# Shaping a nanobody against a bacterial magnesium transporter

The target is a bacterial magnesium transporter, or possibly one domain of it. The site is a mostly helical surface with a few loop residues, and the binder is a nanobody, a single antibody variable domain.

Target sequence: MEYDIRQLVQREPAELAAFLNELINRDFGGLIRLLYRLDISETKLRSILADLPQEDAGVLIASLILEREAQKQKSREEFKQSGEIPEDERW

Starting nanobody: QLQLVESGGGLVQAGGSLRLSCTASGSASAMGWFRQGPGKEREFVAVIAVRAQIEYYVDSVKGRFTISRDNAKNTLYLQMNSLKSEDTAVYYCAAVDDDIDPNIYWGKGTRVTVSS

All structures and binding outcomes here are computed, and none has been tested in the lab. Residues are numbered sequentially along each chain, without an antibody numbering scheme.

In the starting model, the nanobody's second binding loop, CDR2, lies against target Glu67, while its third, CDR3, reaches target Lys44. Framework residues cover target Leu52, Asp56 and Val59. Each round mutates the running best, initially this starting nanobody, and is compared with it.

## CDR3 beside target Lys44 and Leu60

Would a variant with glutamine in place of Pro102 bind the target better or worse than the running best? Neither: the prediction is about the same. Pro102 makes a backbone hydrogen bond with target Lys44, whereas glutamine only grazes that residue. Binder Val96 now packs against the lysine, which may offset the loss. Proline stays.

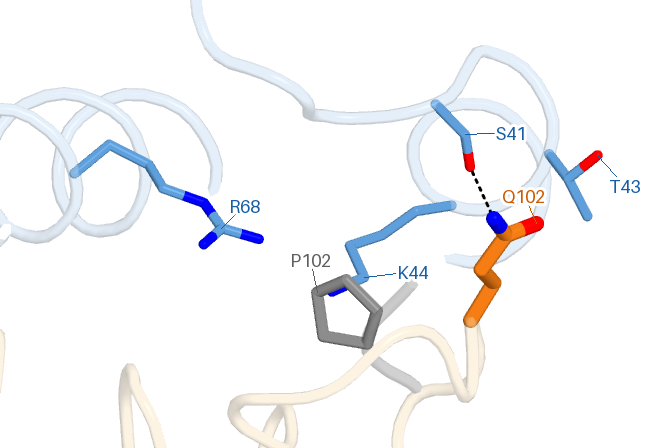
Glutamine (orange) in place of Pro102 (gray), with target Ser41, Thr43, Lys44 and Arg68 in blue. The close-ups each come from a single predicted structure, whose polar contacts are dashed; the text goes by what most predictions agree on, which may be fewer bonds.

How does a variant with threonine in place of Ile104 compare with the running best? It is predicted to bind more weakly. The isoleucine only brushes target Leu60, yet with threonine the nanobody cannot be placed reliably on the target. A smaller, more polar side chain may be a poor neighbor for that leucine, and the mutation is dropped.

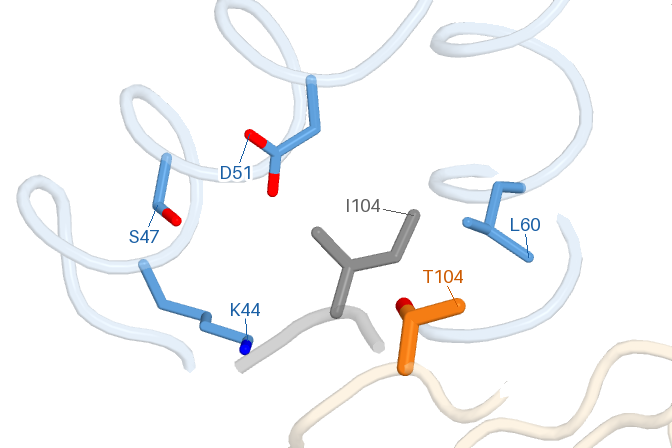
Threonine in place of Ile104, with target Lys44, Ser47, Asp51 and Leu60.

## CDR1 and CDR2 around target Glu67

Does tyrosine in place of Ser29 weaken or strengthen the nanobody's grip? It weakens the predicted grip. This CDR1 serine rests against target Glu67, and the tyrosine variant has no dependable bound arrangement. There may be too little room for an aromatic ring beside the target helix, so serine remains.

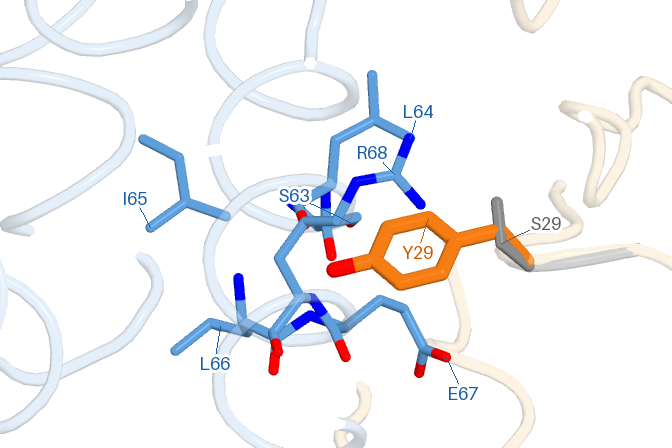
Tyrosine in place of Ser29, laid onto the earlier design's pose, with target Ser63 through Arg68.

Which way does binding move with glycine in place of Ala49? Downward, in the prediction. The CDR2 alanine also packs against target Glu67, and without it the modeled placement of the nanobody becomes uncertain. Glycine removes a methyl group and loosens the backbone, either of which could unsettle the loop. Alanine is kept.

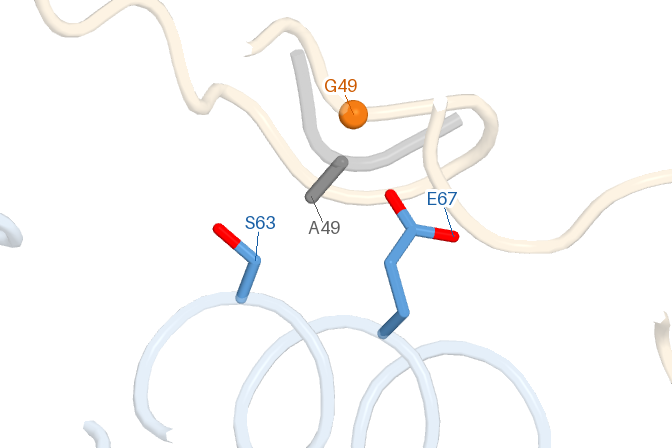
Glycine in place of Ala49, with target Ser63 and Glu67.

## The far end of CDR3 and the flank of CDR2

In what direction, if any, does binding move with glutamate in place of Pro102 and histidine in place of Ile104? It is predicted to fall. The original residues supply a backbone hydrogen bond to target Lys44 and a light touch on target Leu60, while the variant's contacts are too uncertain to read. Another polar residue at binder position 104 could be responsible, but so could the glutamate. Neither is carried forward.

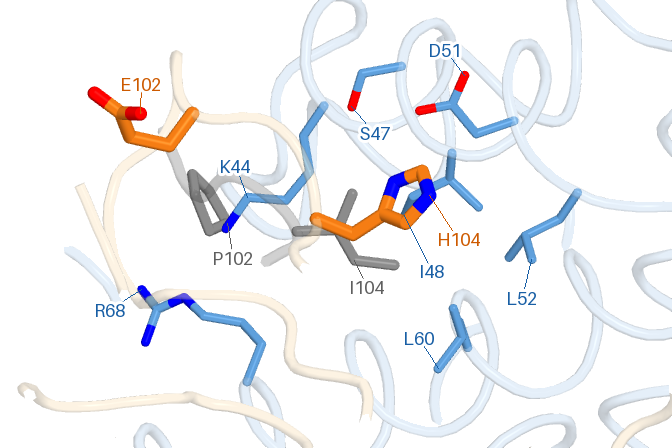
Glutamate in place of Pro102 and histidine in place of Ile104, with target residues including Lys44, Ile48, Leu52 and Leu60.

Would a variant with leucine in place of Tyr56 bind better or worse than the running best? Better, by prediction. Just past CDR2, the tyrosine lies against target Pro13 and Val59. Leucine keeps both contacts and adds target Ala14, while binder Trp106 gains a hydrogen bond to target Asp51. A compact, branched hydrocarbon may fit this nonpolar patch more closely than a flat ring with a hydroxyl tip. This variant becomes the running best.

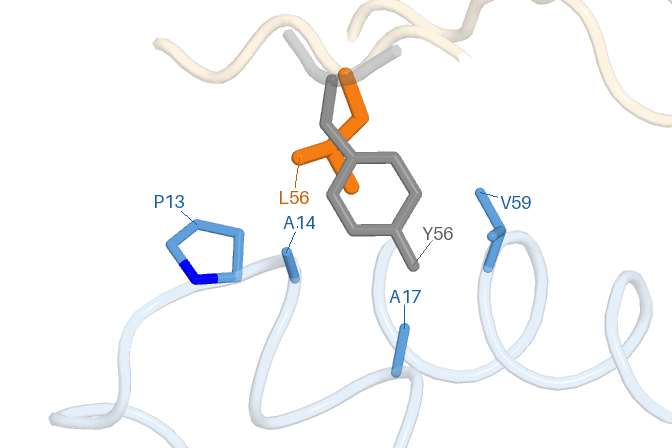
Leucine in place of Tyr56, with target Pro13, Ala14, Ala17 and Val59.

How does the nanobody bind with serine in place of Asn103? Its predicted binding is much like that of the running best. This CDR3 asparagine has no lasting contact with the target, whereas serine settles against target Lys44. The added contact apparently contributes little, and asparagine stays.

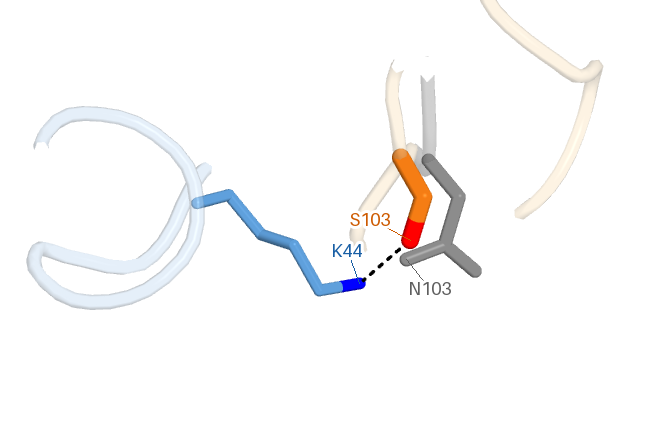
Serine in place of Asn103, with target Lys44.

## CDR2 and CDR3 along the target helices

Does asparagine in place of Ala49 loosen or tighten the grip? It loosens the predicted grip sharply. Where alanine sits against target Glu67, asparagine leaves the nanobody without a convincing bound position. Since glycine also fares poorly, this spot seems to suit a methyl group, with little tolerance for a larger, polar amide. Alanine again remains.

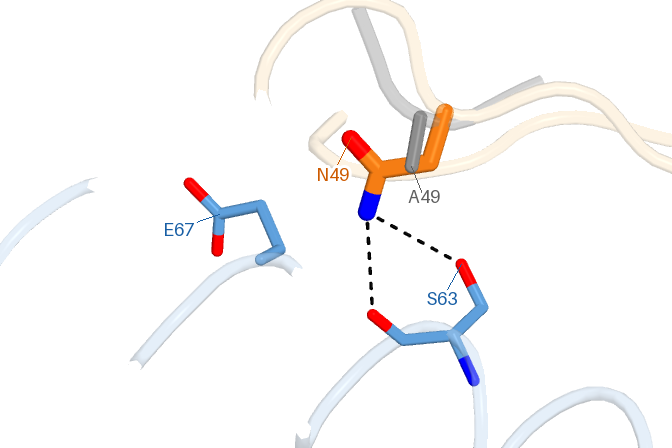
Asparagine in place of Ala49, with target Ser63 and Glu67.

Which way does binding move with isoleucine in place of Arg51 and leucine in place of Ile104? Upward, by a large predicted margin. In CDR2, isoleucine gives up the arginine's salt bridge to target Glu67 but retains the backbone hydrogen bond. It still packs against target Glu67 and Gln71 and adds target Ala70.

In CDR3, Ile104 of the running best touches target Ile48 and Leu60, and leucine extends that reach to target Leu52. Binder Asp101 and Asn103 gain packing against target Lys44, while binder Trp106 loses its hydrogen bond to target Asp51. Broader nonpolar contact may outweigh the lost polar interactions, though neither mutation can be credited alone. Both join Leu56 in the running best.

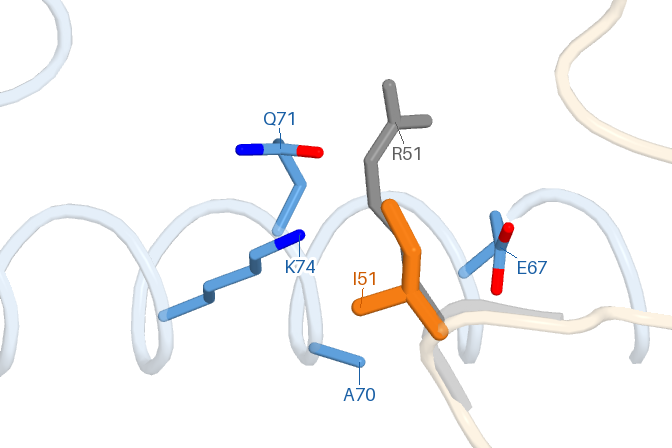
Isoleucine in place of Arg51, with target Glu67, Ala70, Gln71 and Lys74.

In what direction, if any, does leucine in place of Asp98 move binding? The computed direction is upward. This CDR3 aspartate has no steady partner on the target, but leucine nestles among target Ile40, Leu64, Glu67 and Arg68. The first two are hydrophobic, and the charged pair have hydrocarbon stems, which plausibly makes this a good home for leucine.

Nearby, binder Asp97 gains a backbone hydrogen bond to target Lys44, and binder Asp99 trades a backbone hydrogen bond to target Arg68 for a salt bridge. In CDR2, Ala49 picks up target Ser63, while Ile51 and Ala52 lose their packing against target Gln71 and Leu66, respectively. Leu98 is carried forward.

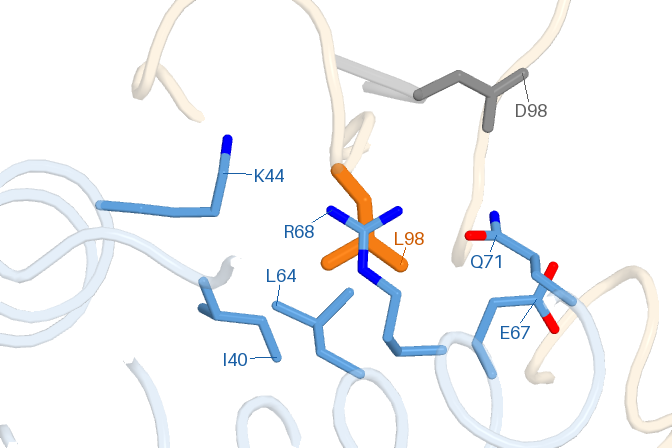
Leucine in place of Asp98, with target Ile40, Lys44, Leu64, Glu67, Arg68 and Gln71.

## CDR1 near target Gln71, CDR2 near target Pro13

Would a variant with aspartate in place of Ser29 bind the target better or worse than the running best? Far worse, in the prediction. The serine now only skims target Leu64, Glu67 and Gln71. Aspartate forms a hydrogen bond to that glutamine but brings a negative charge close to the glutamate, and repulsion probably outweighs the new bond.

Binder Ile51 and Ala52 recover their earlier packing, but binder Ala49 loses target Ser63 and binder Leu98 loses target Glu67. The mutation is set aside.

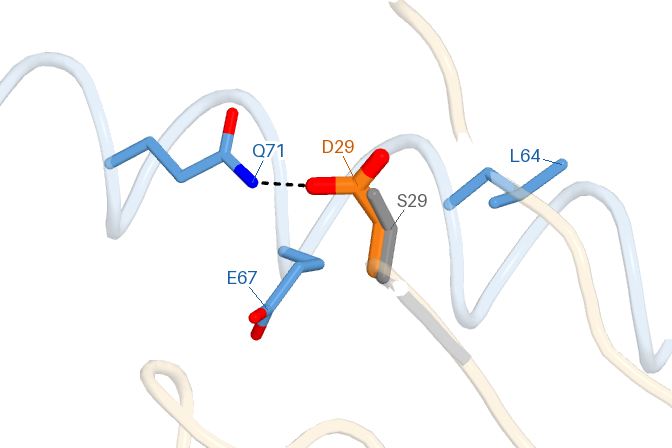
Aspartate in place of Ser29, with target Leu64, Glu67 and Gln71.

How does the nanobody bind with aspartate in place of Ser29 together with valine in place of Ile54? It is predicted to bind far more weakly than the running best. Aspartate again replaces the serine's light contacts with a hydrogen bond to target Gln71, and binder Ala49 and Leu98 lose the same packing. In CDR2, valine touches target Pro13 and Leu66 just as isoleucine does. The aspartate alone is enough for a large drop, so valine's own effect remains unclear. Neither is kept.

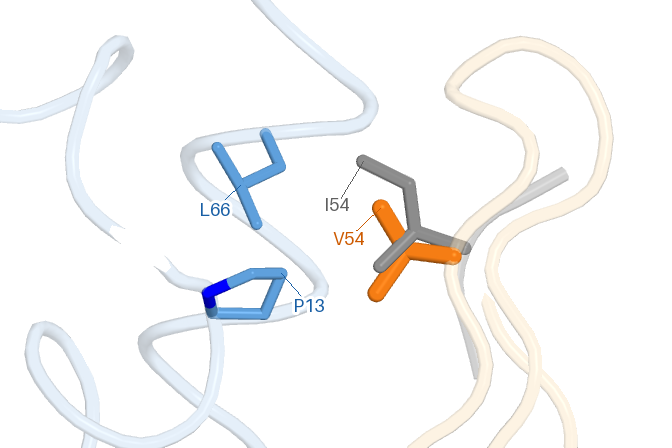
Valine in place of Ile54, with target Pro13 and Leu66.

## The middle of CDR3

Does tryptophan in place of Asp101 weaken or strengthen the grip? Neither: the modeled grip is essentially unchanged. Both residues make a backbone hydrogen bond with target Lys44. Binder Pro102 loses contacts with target Thr43 and Ser47, while binder Asn103 and Leu104 pick up that serine and binder Ser29 packs against target Glu67. These exchanges may cancel out, and aspartate stays.

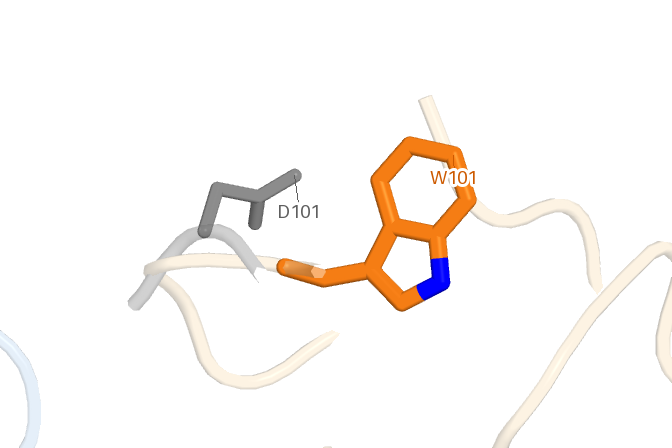
Tryptophan in place of Asp101, with no target residue close enough to be drawn.

Which way does binding move with lysine in place of Asp101? Nowhere, as the prediction stays flat. The backbone hydrogen bond to target Lys44 survives the charge reversal. With acidic, aromatic and basic residues faring alike, the side chain here probably matters little. The running best is unchanged.

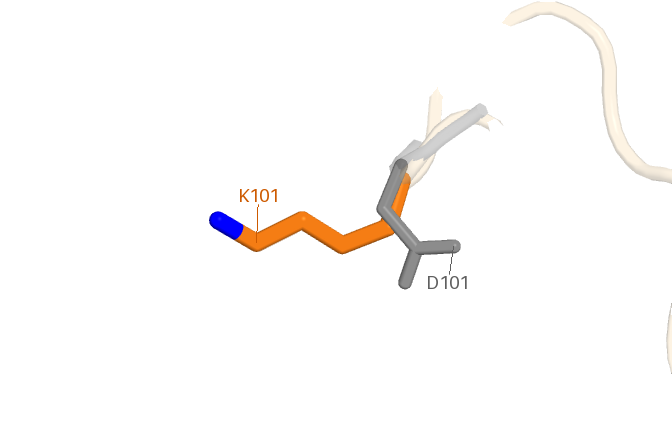
Lysine in place of Asp101, with no target residue near enough to show.

In what direction, if any, would isoleucine in place of Leu98 shift binding? It is expected to stay put. Isoleucine meets the same target residues as leucine: Ile40, Leu64, Glu67 and Arg68. This patch seems to accept a hydrophobic side chain of this size with either branching pattern. Leucine is retained.

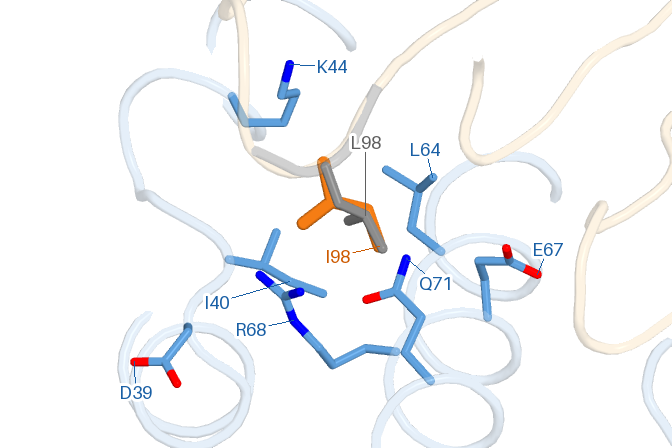
Isoleucine in place of Leu98, with target residues including Ile40, Leu64, Glu67 and Arg68.

## CDR2 beside target Ala70

Would a variant with serine in place of Ile51 bind better or worse than the running best? Worse, according to the prediction. Serine keeps the backbone hydrogen bond to target Glu67 and adds one through its side chain, but gives up the isoleucine's packing against target Glu67 and Ala70. Binder Ala49 also slips off that glutamate, and binder Leu56 loses target Ala14 and Val59. The extra bond seems a poor trade for a side chain that helps seat the loop, so isoleucine stays.

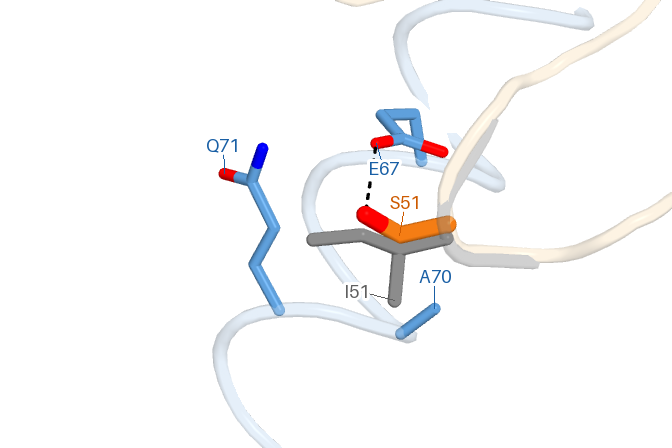
Serine in place of Ile51, with target Glu67, Ala70 and Gln71.

## The whole interface

The best design overall carries isoleucine in place of Arg51 and leucine in place of each of Tyr56, Asp98 and Ile104. It is predicted to bind far better than the starting nanobody, and its interface is modeled with confidence.

Final nanobody: QLQLVESGGGLVQAGGSLRLSCTASGSASAMGWFRQGPGKEREFVAVIAVIAQIELYVDSVKGRFTISRDNAKNTLYLQMNSLKSEDTAVYYCAAVDLDIDPNLYWGKGTRVTVSS

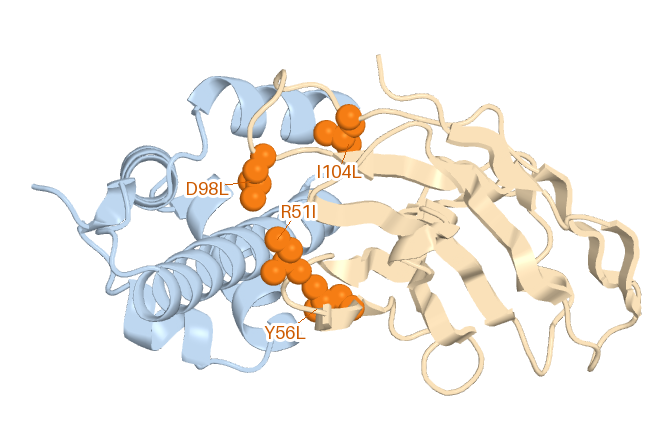
The final complex, with the target in pale blue, the nanobody in pale orange and the side chains that differ from the start as orange spheres.

The predictions favor branched hydrophobic side chains at several points on this target. Binder position 56 suits leucine against target Pro13, Ala14 and Val59, and position 98 takes leucine or isoleucine beside target Ile40 and Leu64. Binder Ile51 and Leu104 are favored as a pair, the first reaching target Ala70 and the second target Leu52 and Leu60. Binder Phe34, Phe44, Val96 and Trp106 add further packing, though no round varies them.

Around this packing, the models retain backbone hydrogen bonds from CDR2 to target Glu67 and from CDR3 to target Lys44 and Ser47, plus a salt bridge between binder Asp99 and target Arg68. Binder positions 101 to 103 tolerate the single mutations tried without benefiting from them.

Near target Glu67, the predictions favor a small, neutral serine at binder position 29 and alanine at 49. They argue against negative charge or a bulky ring at 29, glycine or asparagine at 49, a small polar residue at 51, and polar replacements at 104.